The target, a bacterial DUF4242 domain-containing protein (possibly a single domain of it): MPKFLIEREIPGAGNLSTQELQAISQKSCSVLQSMGPQIQWVQSYVTGDKIYCVYIAPNEETIREHASQGGFPANRVSEIKSMIDPTTAE

The starting binder, a nanobody: QVQLVESGGGLVQPGGSLRLSCVASGFTGDYLLNNWFRQAPGKEREFVAGVLLPLDVAYYADSVKGRFTVSRDDAKNTVYLQMNSLKPEDTGVYYCKRQRSSGSDSLWGQGTQVTVSS

Predicted starting complex, target first:
């Protein structure tokens, strides 16, 4: 099943407290429960003005449906074709 | 045709308060994030506050935390910025912005002037 990288433009995202991030995460998990096992949240990276999320889903439409139901921006959705790390150089 | 109109700006003394309004009018889409920004003369526009509208989660720049509060009235399709304990450095044009879930399309208001001066 494909992986996707989602860029979410959230000005001031770096100012979100632990409690606020918890609320956002709880909402995402609630939406995922209602949508079923075909969409899975892998992890997210919170920066100053963006959140970068990695999801497993059948297609981009499913990613955007989760965003719509959860109240999250999905400014750019890219299919992850491969991953590399230092072991790739070996 | 959704429009954002800010109002409630004005001249106020240090220590005073103002409440800004951001009224959305026209047909509403799925707008997910409302932000307040400000721009002082000769400076770049800076983040002030935001709210994730469906979750009702508000968050703030460190410079305004504890002094500014975002609230909303969904019946009026309005987001407010309550600004207390105003300082001269809060002077600027205040803008509201709304983002859709689909990404790059965003809507900006025309701005409202806030001047904090003795």
């Amino acid at each position: 099943m494909p992986k996707f990288l989602i860029e979410r433009e959230i000005p001031g995202a770096g100012n979100l407290s632990t409690q606020e991030l918890q609320a956002i995460s709880q909402k995402s998990c609630s939406v995922l429960q209602s949508m079923g096992p075909q969409i899975q949240w892998v992890q997210s990276y919170v920066t100053g003005d963006k959140i970068y999320c990695v999801y497993i889903a059948p297609n981009e439409e499913t990613i955007r449906e989760h965003a719509s139901q959860g109240g999250f921006p999905a400014n750019r959705v890219s299919e992850i074709k491969s991953m590399i790390d230092p072991t790739t150089a070996e | 045709q959704v429009q954002l109109v800010e109002s409630g700006g004005g001249l106020v003394q240090p220590g005073g308060s103002l409440r800004l309004s951001c009224v959305a009018s026209g047909f509403t889409g799925d707008y997910l994030l409302n932000n307040w920004f400000r721009q002082a003369p000769g400076k770049e526009r800076e983040f002030v506050a935001g709210v994730l509208l469906p979750l009702d989660v508000a968050y703030y720049a460190d410079s305004v935390k504890g002094r500014f509060t975002v609230s909303r009235d969904d019946a009026k399709n309005t987001v407010y910025l309550q600004m207390n304990s105003l300082k001269p450095e809060d002077t600027g044009v205040y803008y509201c912005k709304r983002q859709r879930s689909s990404g790059s399309d965003s809507l900006w208001g025309q701005g409202t002037q806030v001047t904090v001066s003795s």

The site includes a strand and loop running from target E9 to G12, a helix bearing E20, I24 and K27, and a stretch from R64 to N75 that passes from helix through loop to strand. The binder's CDR1 meets target I10, P11, G71 and F72, and its framework residues F37 and F47 also rest against P11. CDR2 lies along the E20 helix and reaches P11, G12, L16 and G71, while CDR3 hydrogen-bonds to E9, R64, A74 and N75.

All structures and binding effects described here are computed predictions, not measurements. Residues are numbered sequentially along each chain, without an antibody numbering scheme. Each round makes one or more swaps in the baseline, the best binder so far.

## Round 1: L33F and G103L

Together, L33F in CDR1 and G103L in CDR3 are predicted to diminish binding. Position 33 shifts from target I10 to P11, and the new leucine settles against target A74 and N75. Meanwhile, binder Q99 and S101 lose their hydrogen bonds to E9, N75 and A74. The added bulk may displace CDR3, though neither swap can be singled out. The starting design remains the baseline.

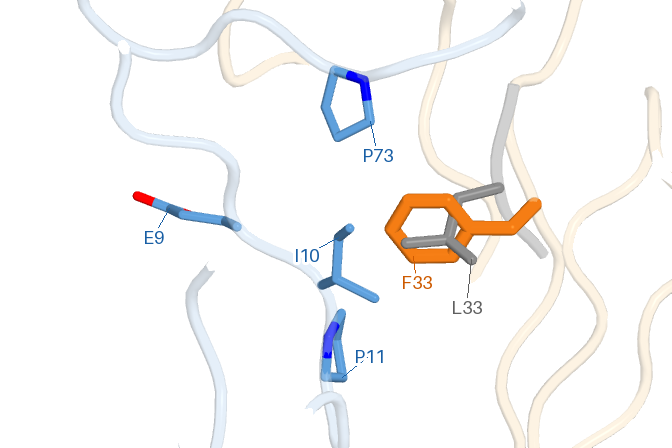
L33F beside target E9, I10, P11 and P73, with the old side chain gray, the new one orange and the target's residues blue. Throughout, dashed lines are the polar contacts of just the one model drawn; the discussion ignores those that don't recur across predictions.

## Round 2: Q99K

Q99K in CDR3 is expected to hurt. Glutamine hydrogen-bonds to the backbone of target E9 and to N75; lysine instead forms a salt bridge with E9, and binder S101 loses its backbone bond to A74. An amide can both donate and accept hydrogen bonds, whereas lysine only donates, so the charge pair seems a poor trade. Q99 stays.

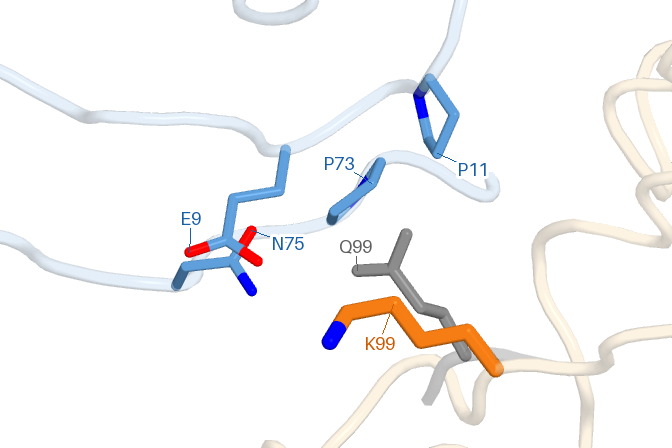
Q99K with target E9, P11, P73 and N75.

## Round 3: N35M

The CDR1 swap N35M is predicted to destabilize the complex and is dropped. Methionine keeps the contact with target P11, but the surroundings change. Binder Y59 gains I10 and K65 bonds to the N15 backbone, while binder L32 loses F72, P54 loses G71 and Q99 loses its bond to N75. A longer side chain may alter how the whole binder sits.

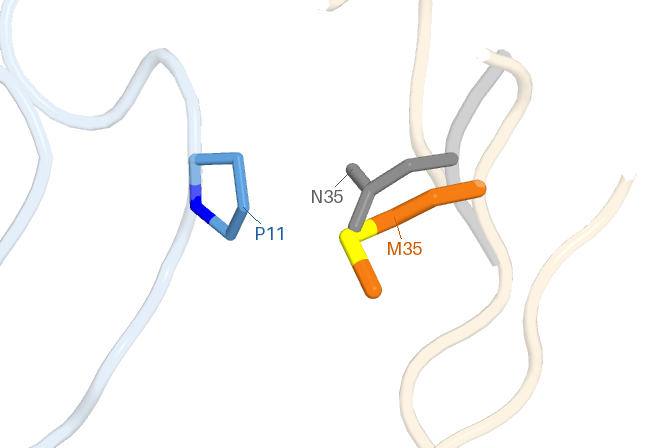
N35M next to target P11.

## Round 4: N35G and Y59R

With N35G in CDR1 and Y59R in CDR2, the design is expected to be a much weaker binder. In the baseline, N35 touches target P11, while Y59 bonds to the P11 backbone and lies against G12 and L16. The variant cannot be placed reliably on the target, so its contacts are unknown. Removing one side chain and exchanging a ring for a flexible cation plausibly leaves this loop unsupported. Neither swap is kept.

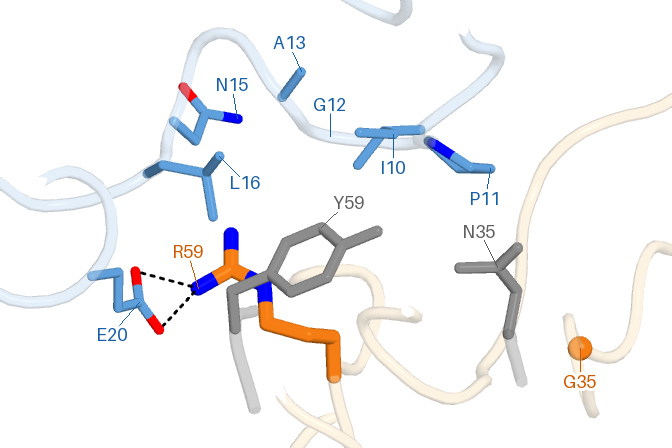
Y59R and N35G with target residues including P11, G12 and L16.

## Round 5: Q99R

Q99R is predicted to diminish binding. Arginine leans against target E9 without reproducing glutamine's hydrogen bonds to the E9 backbone and N75. Elsewhere, binder L33 gains P73 and L32 loses F72. Taken with lysine, this suggests that hydrogen-bond geometry matters more here than a positive charge near the glutamate. The baseline keeps Q99.

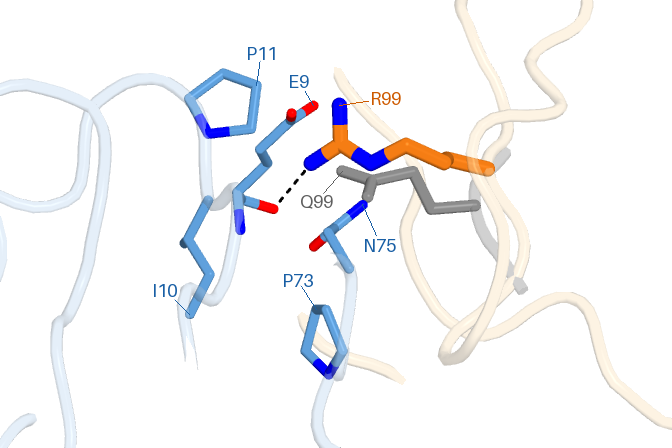
Q99R among target E9, I10, P11, P73 and N75.

## Round 6: L33F and Y59F

Pairing L33F with Y59F is expected to hurt greatly, and the pair is discarded. No dependable model of the complex emerges. Phenylalanine at 59 lacks the hydroxyl with which tyrosine can bond to the target P11 backbone, and at 33 it puts a rigid ring where leucine meets I10. Losing the hydrogen bond is a plausible cause, but L33F may contribute too.

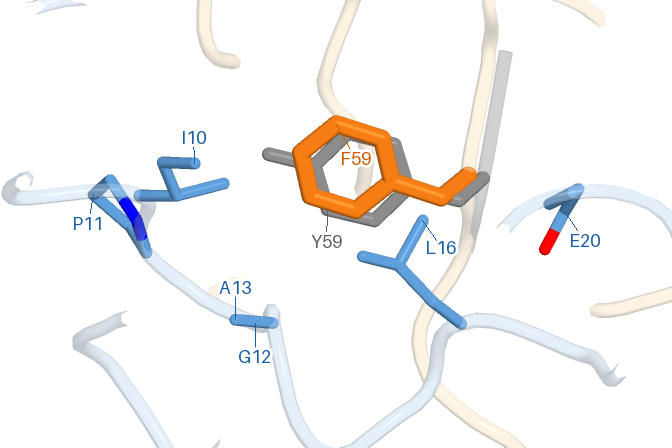
Y59F with target I10, P11, G12, A13, L16 and E20.

## Round 7: D30L and R100K

D30L in CDR1 and R100K in CDR3 are together predicted to destabilize the complex. Both are peripheral: D30 grazes target S68, leucine finds no lasting partner, and either residue at 100 only brushes P73. Binder L52 gains I10 while P54 loses G71. These small changes do not clearly explain the result. The baseline stands.

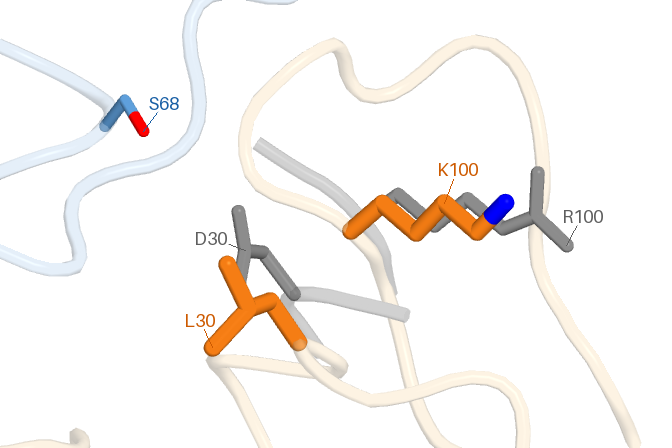
R100K and D30L, shown with target S68.

## Round 8: L52Q

L52Q in CDR2 is predicted to diminish binding sharply. Leucine makes a hydrophobic contact with target I24, whereas the glutamine variant has no trustworthy bound arrangement. Burying an amide costs its hydrogen bonds to water, and an isoleucine side chain offers none in return. Because this swap comes alone, it points to a need for nonpolar character at 52. Leucine stays.

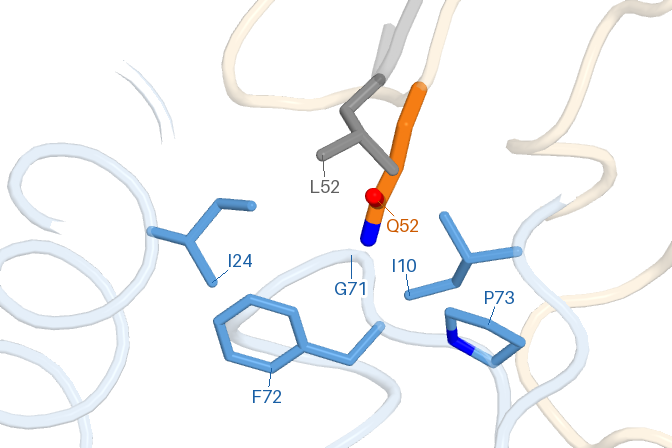
L52Q with target I10, I24, G71, F72 and P73.

## Round 9: L32I and Y59D

The design carrying L32I in CDR1 and Y59D is expected to be a far weaker binder and is set aside. Baseline L32 touches target G71 and F72, and Y59 covers G12 and L16; the variant's placement is too uncertain to read. Aspartate is short, charged and unable to donate tyrosine's hydrogen bond, making it the likelier cause on chemical grounds, although this round cannot separate the swaps.

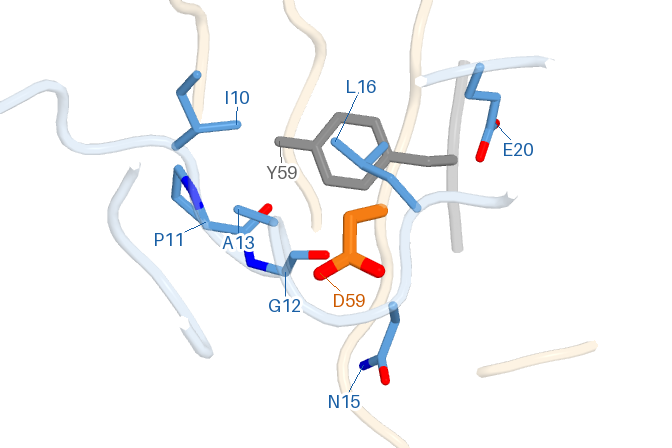
Y59D with target residues including I10, P11, G12 and L16.

## Round 10: Y59W

Y59W is predicted to boost binding. Tryptophan preserves tyrosine's contacts with target G12 and L16 and the hydrogen bond to the P11 backbone, then adds contact with I10 and a bond to the G12 backbone. Glycine leaves a loop's main chain accessible, which probably suits a broad, flat ring that also carries a hydrogen-bond donor. W59 enters the baseline.

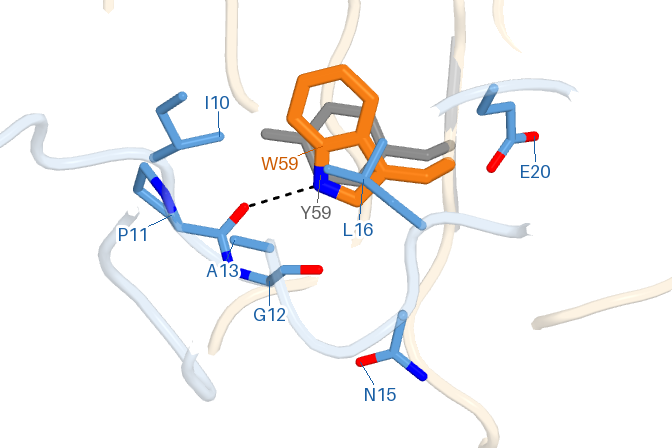
Y59W beside target I10, P11, G12, A13, N15, L16 and E20.

## Round 11: L52I

L52I is predicted to leave binding about the same. Isoleucine rests against target I24 just as leucine does. Set beside the glutamine result, this suggests that hydrophobicity matters more at this position than where the side chain branches. With no clear gain, the baseline retains L52.

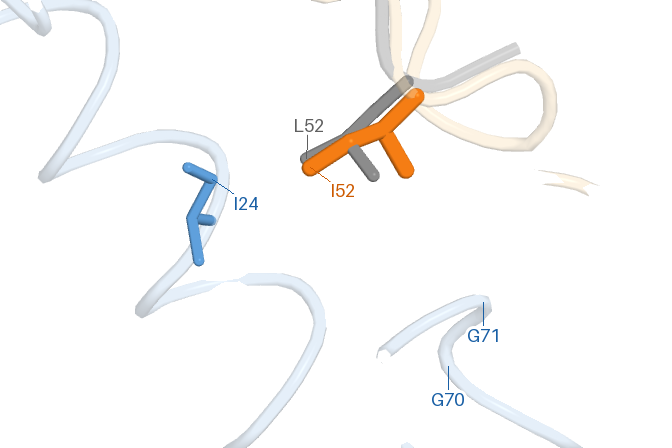
L52I near target I24, G70 and G71.

## Round 12: P54K and A58T

The CDR2 swaps P54K and A58T are together predicted to stabilize the complex. Proline only skims target G71 in the current baseline, whereas lysine lies against it and hydrogen-bonds to the S68 backbone. Binder L55 also gains F72, while position 58 remains at the fringe of target E20.

Lysine's long chain and terminal amine may suit the end of this target helix, where backbone carbonyls tend to be available. The contacts point toward K54, but it is not tested alone. Both swaps join W59 in the baseline.

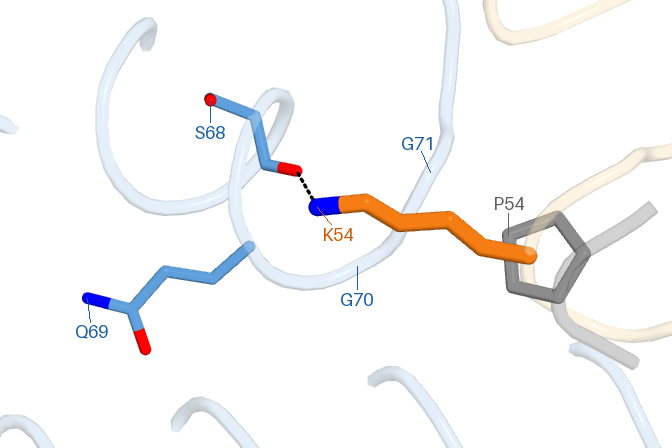
P54K with target S68, Q69, G70 and G71.

## Round 13: L55M

L55M in CDR2 is expected neither to help nor to hurt appreciably. Methionine keeps leucine's contacts with target I24, K27 and F72 but gives up G71. Binder V57 gains I24 and D62 bonds to N15, while S102 loses its bond to R64. The patch seems to accept either nonpolar side chain, and L55 stays.

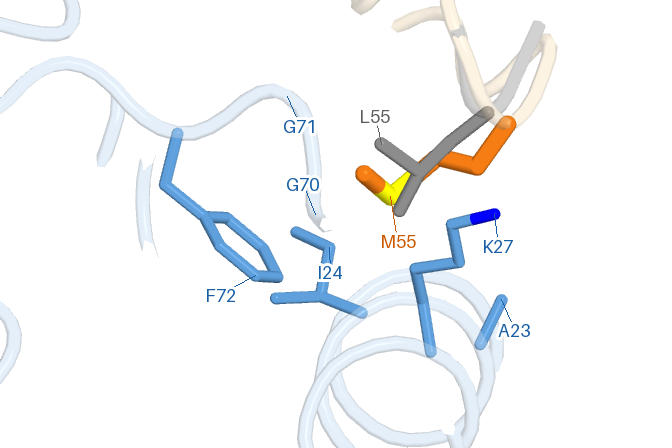
L55M with target residues including I24, K27, G71 and F72.

## Round 14: T58V

With T58V, the predicted stability of the complex is essentially unchanged. Valine replaces threonine's hydroxyl with a methyl group, and neither residue does more than brush target E20. A hydrogen bond appears between binder D62 and target N15 without evident benefit. The hydroxyl at 58 therefore looks dispensable, though the baseline keeps it.

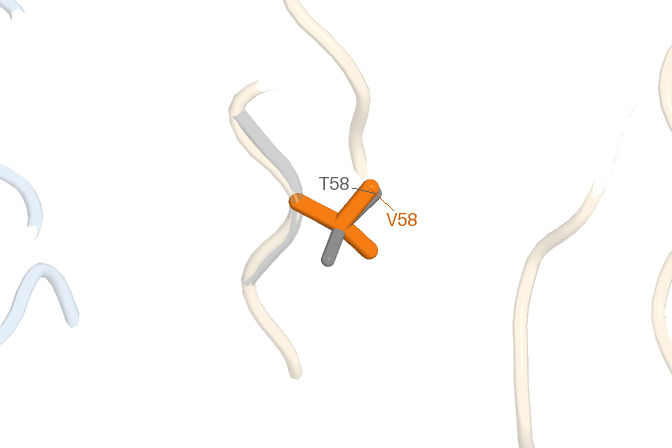
T58V, with no target residue close enough to be drawn.

## Round 15: S102Q

S102Q in CDR3 is expected to give a binder of similar strength. Serine's backbone hydrogen bond to target R64 disappears, and glutamine finds no consistent partner, while binder D62 again bonds to N15. Either the R64 bond contributes little or the changes offset each other. The swap is not carried forward.

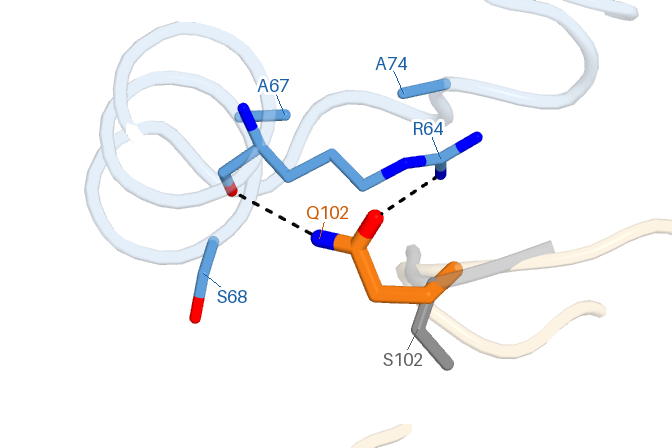
S102Q near target R64, A67, S68 and A74.

## Round 16: N35Y

N35Y is predicted to destabilize the complex. Tyrosine still touches target P11, but binder Q99 loses its hydrogen bonds to the E9 backbone and N75. As with methionine, a larger residue at 35 keeps the local contact while apparently disturbing CDR3, so a swap's cost can show up in another loop. N35 stays.

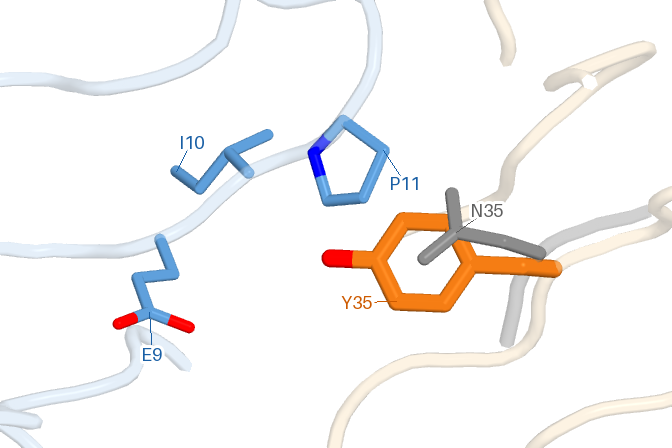
N35Y beside target E9, I10 and P11.

## Round 17: L32G and S102L

Combining L32G with S102L makes little difference to predicted binding. Glycine gives up most of the contact with target G71, while leucine at 102 replaces the backbone bond to R64 with packing against R64 and S68. Binder K54, S101 and S104 gain contacts with G70, G71 and N75, respectively. These gains may offset a loss at 32, or both swaps may be nearly neutral. Neither is adopted.

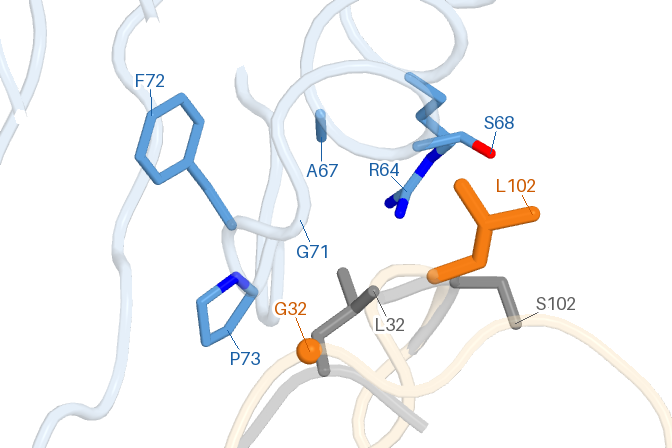
S102L and L32G with target R64, A67, S68, G71, F72 and P73.

## Round 18: L33N

L33N is expected to hurt. In this baseline, leucine makes only glancing contact with target E9, I10, P11 and P73, and asparagine retains this with just E9 and P73. Binder Q99 also loses its bond to N75, and S102 its bond to R64. Leucine may be a nonpolar filler that helps position CDR3, mattering more than its light contacts imply. It remains in place.

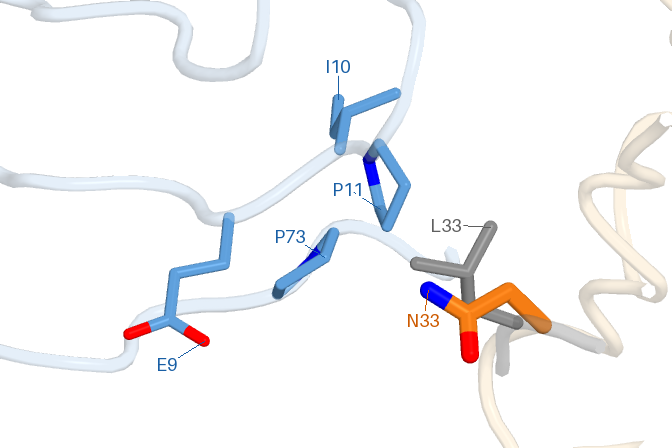
L33N among target E9, I10, P11 and P73.

## Round 19: L32I

On its own, L32I is predicted to boost binding. Where the baseline's leucine engages target G71, isoleucine lies against G71, F72 and P73. Branching closer to the backbone seems to fit this largely nonpolar loop better, and the swap is kept. The result also suggests that Y59D drives the loss in round 9, although the baseline has since changed: a useful swap can be hidden by its partner.

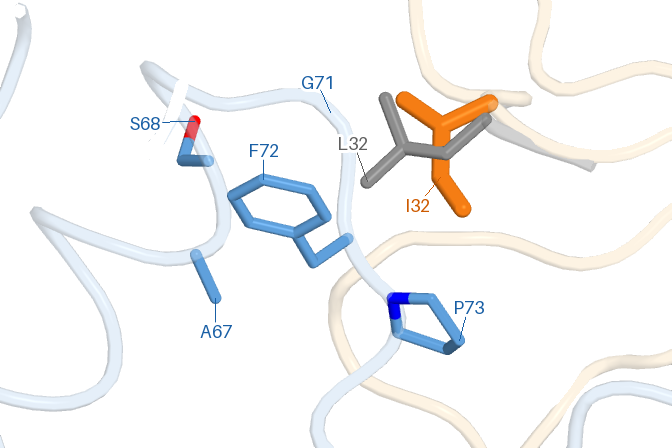
L32I with target A67, S68, G71, F72 and P73.

## The resulting design

The best design overall carries L32I, P54K, A58T and Y59W. It is expected to be a much stronger binder than the starting nanobody, and its interface is modelled with confidence.

Its sequence: QVQLVESGGGLVQPGGSLRLSCVASGFTGDYILNNWFRQAPGKEREFVAGVLLKLDVTWYADSVKGRFTVSRDDAKNTVYLQMNSLKPEDTGVYYCKRQRSSGSDSLWGQGTQVTVSS

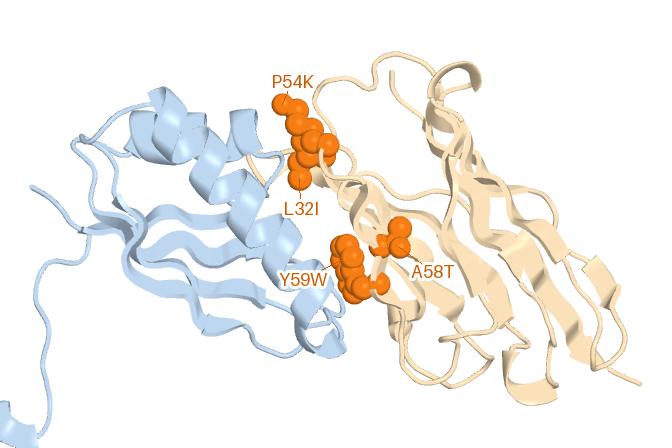
The whole final complex, with the target pale blue, the binder pale orange and the side chains that differ from the start as orange spheres.

## What this target wants

At the target's I10 to G12 loop, the predictions favor a large aromatic residue that can donate a hydrogen bond, with tryptophan the best tried at binder position 59. Designs with arginine, phenylalanine or aspartate there all fare far worse, though each carries a second swap. Binder N35, F37 and F47 complete the surface around target P11, and the compact asparagine is preferred to methionine or tyrosine.

Around target I24 and the G71 to P73 loop, the predictions favor nonpolar binder side chains: isoleucine at 32, leucine or isoleucine at 52, and leucine or methionine at 55. Leucine also suits position 33, next to target I10. Polar amides at 33 and especially 52 are best avoided. Lysine at 54, favored in combination with T58, adds a hydrogen bond to the target S68 backbone.

In CDR3, the predictions favor Q99 bonding to target E9 and N75, alongside the backbone pairing of binder S101 with A74. Binder positions 58 and 102 appear more tolerant. The changes to avoid are a positive charge at 99 and added bulk nearby that disrupts these hydrogen bonds.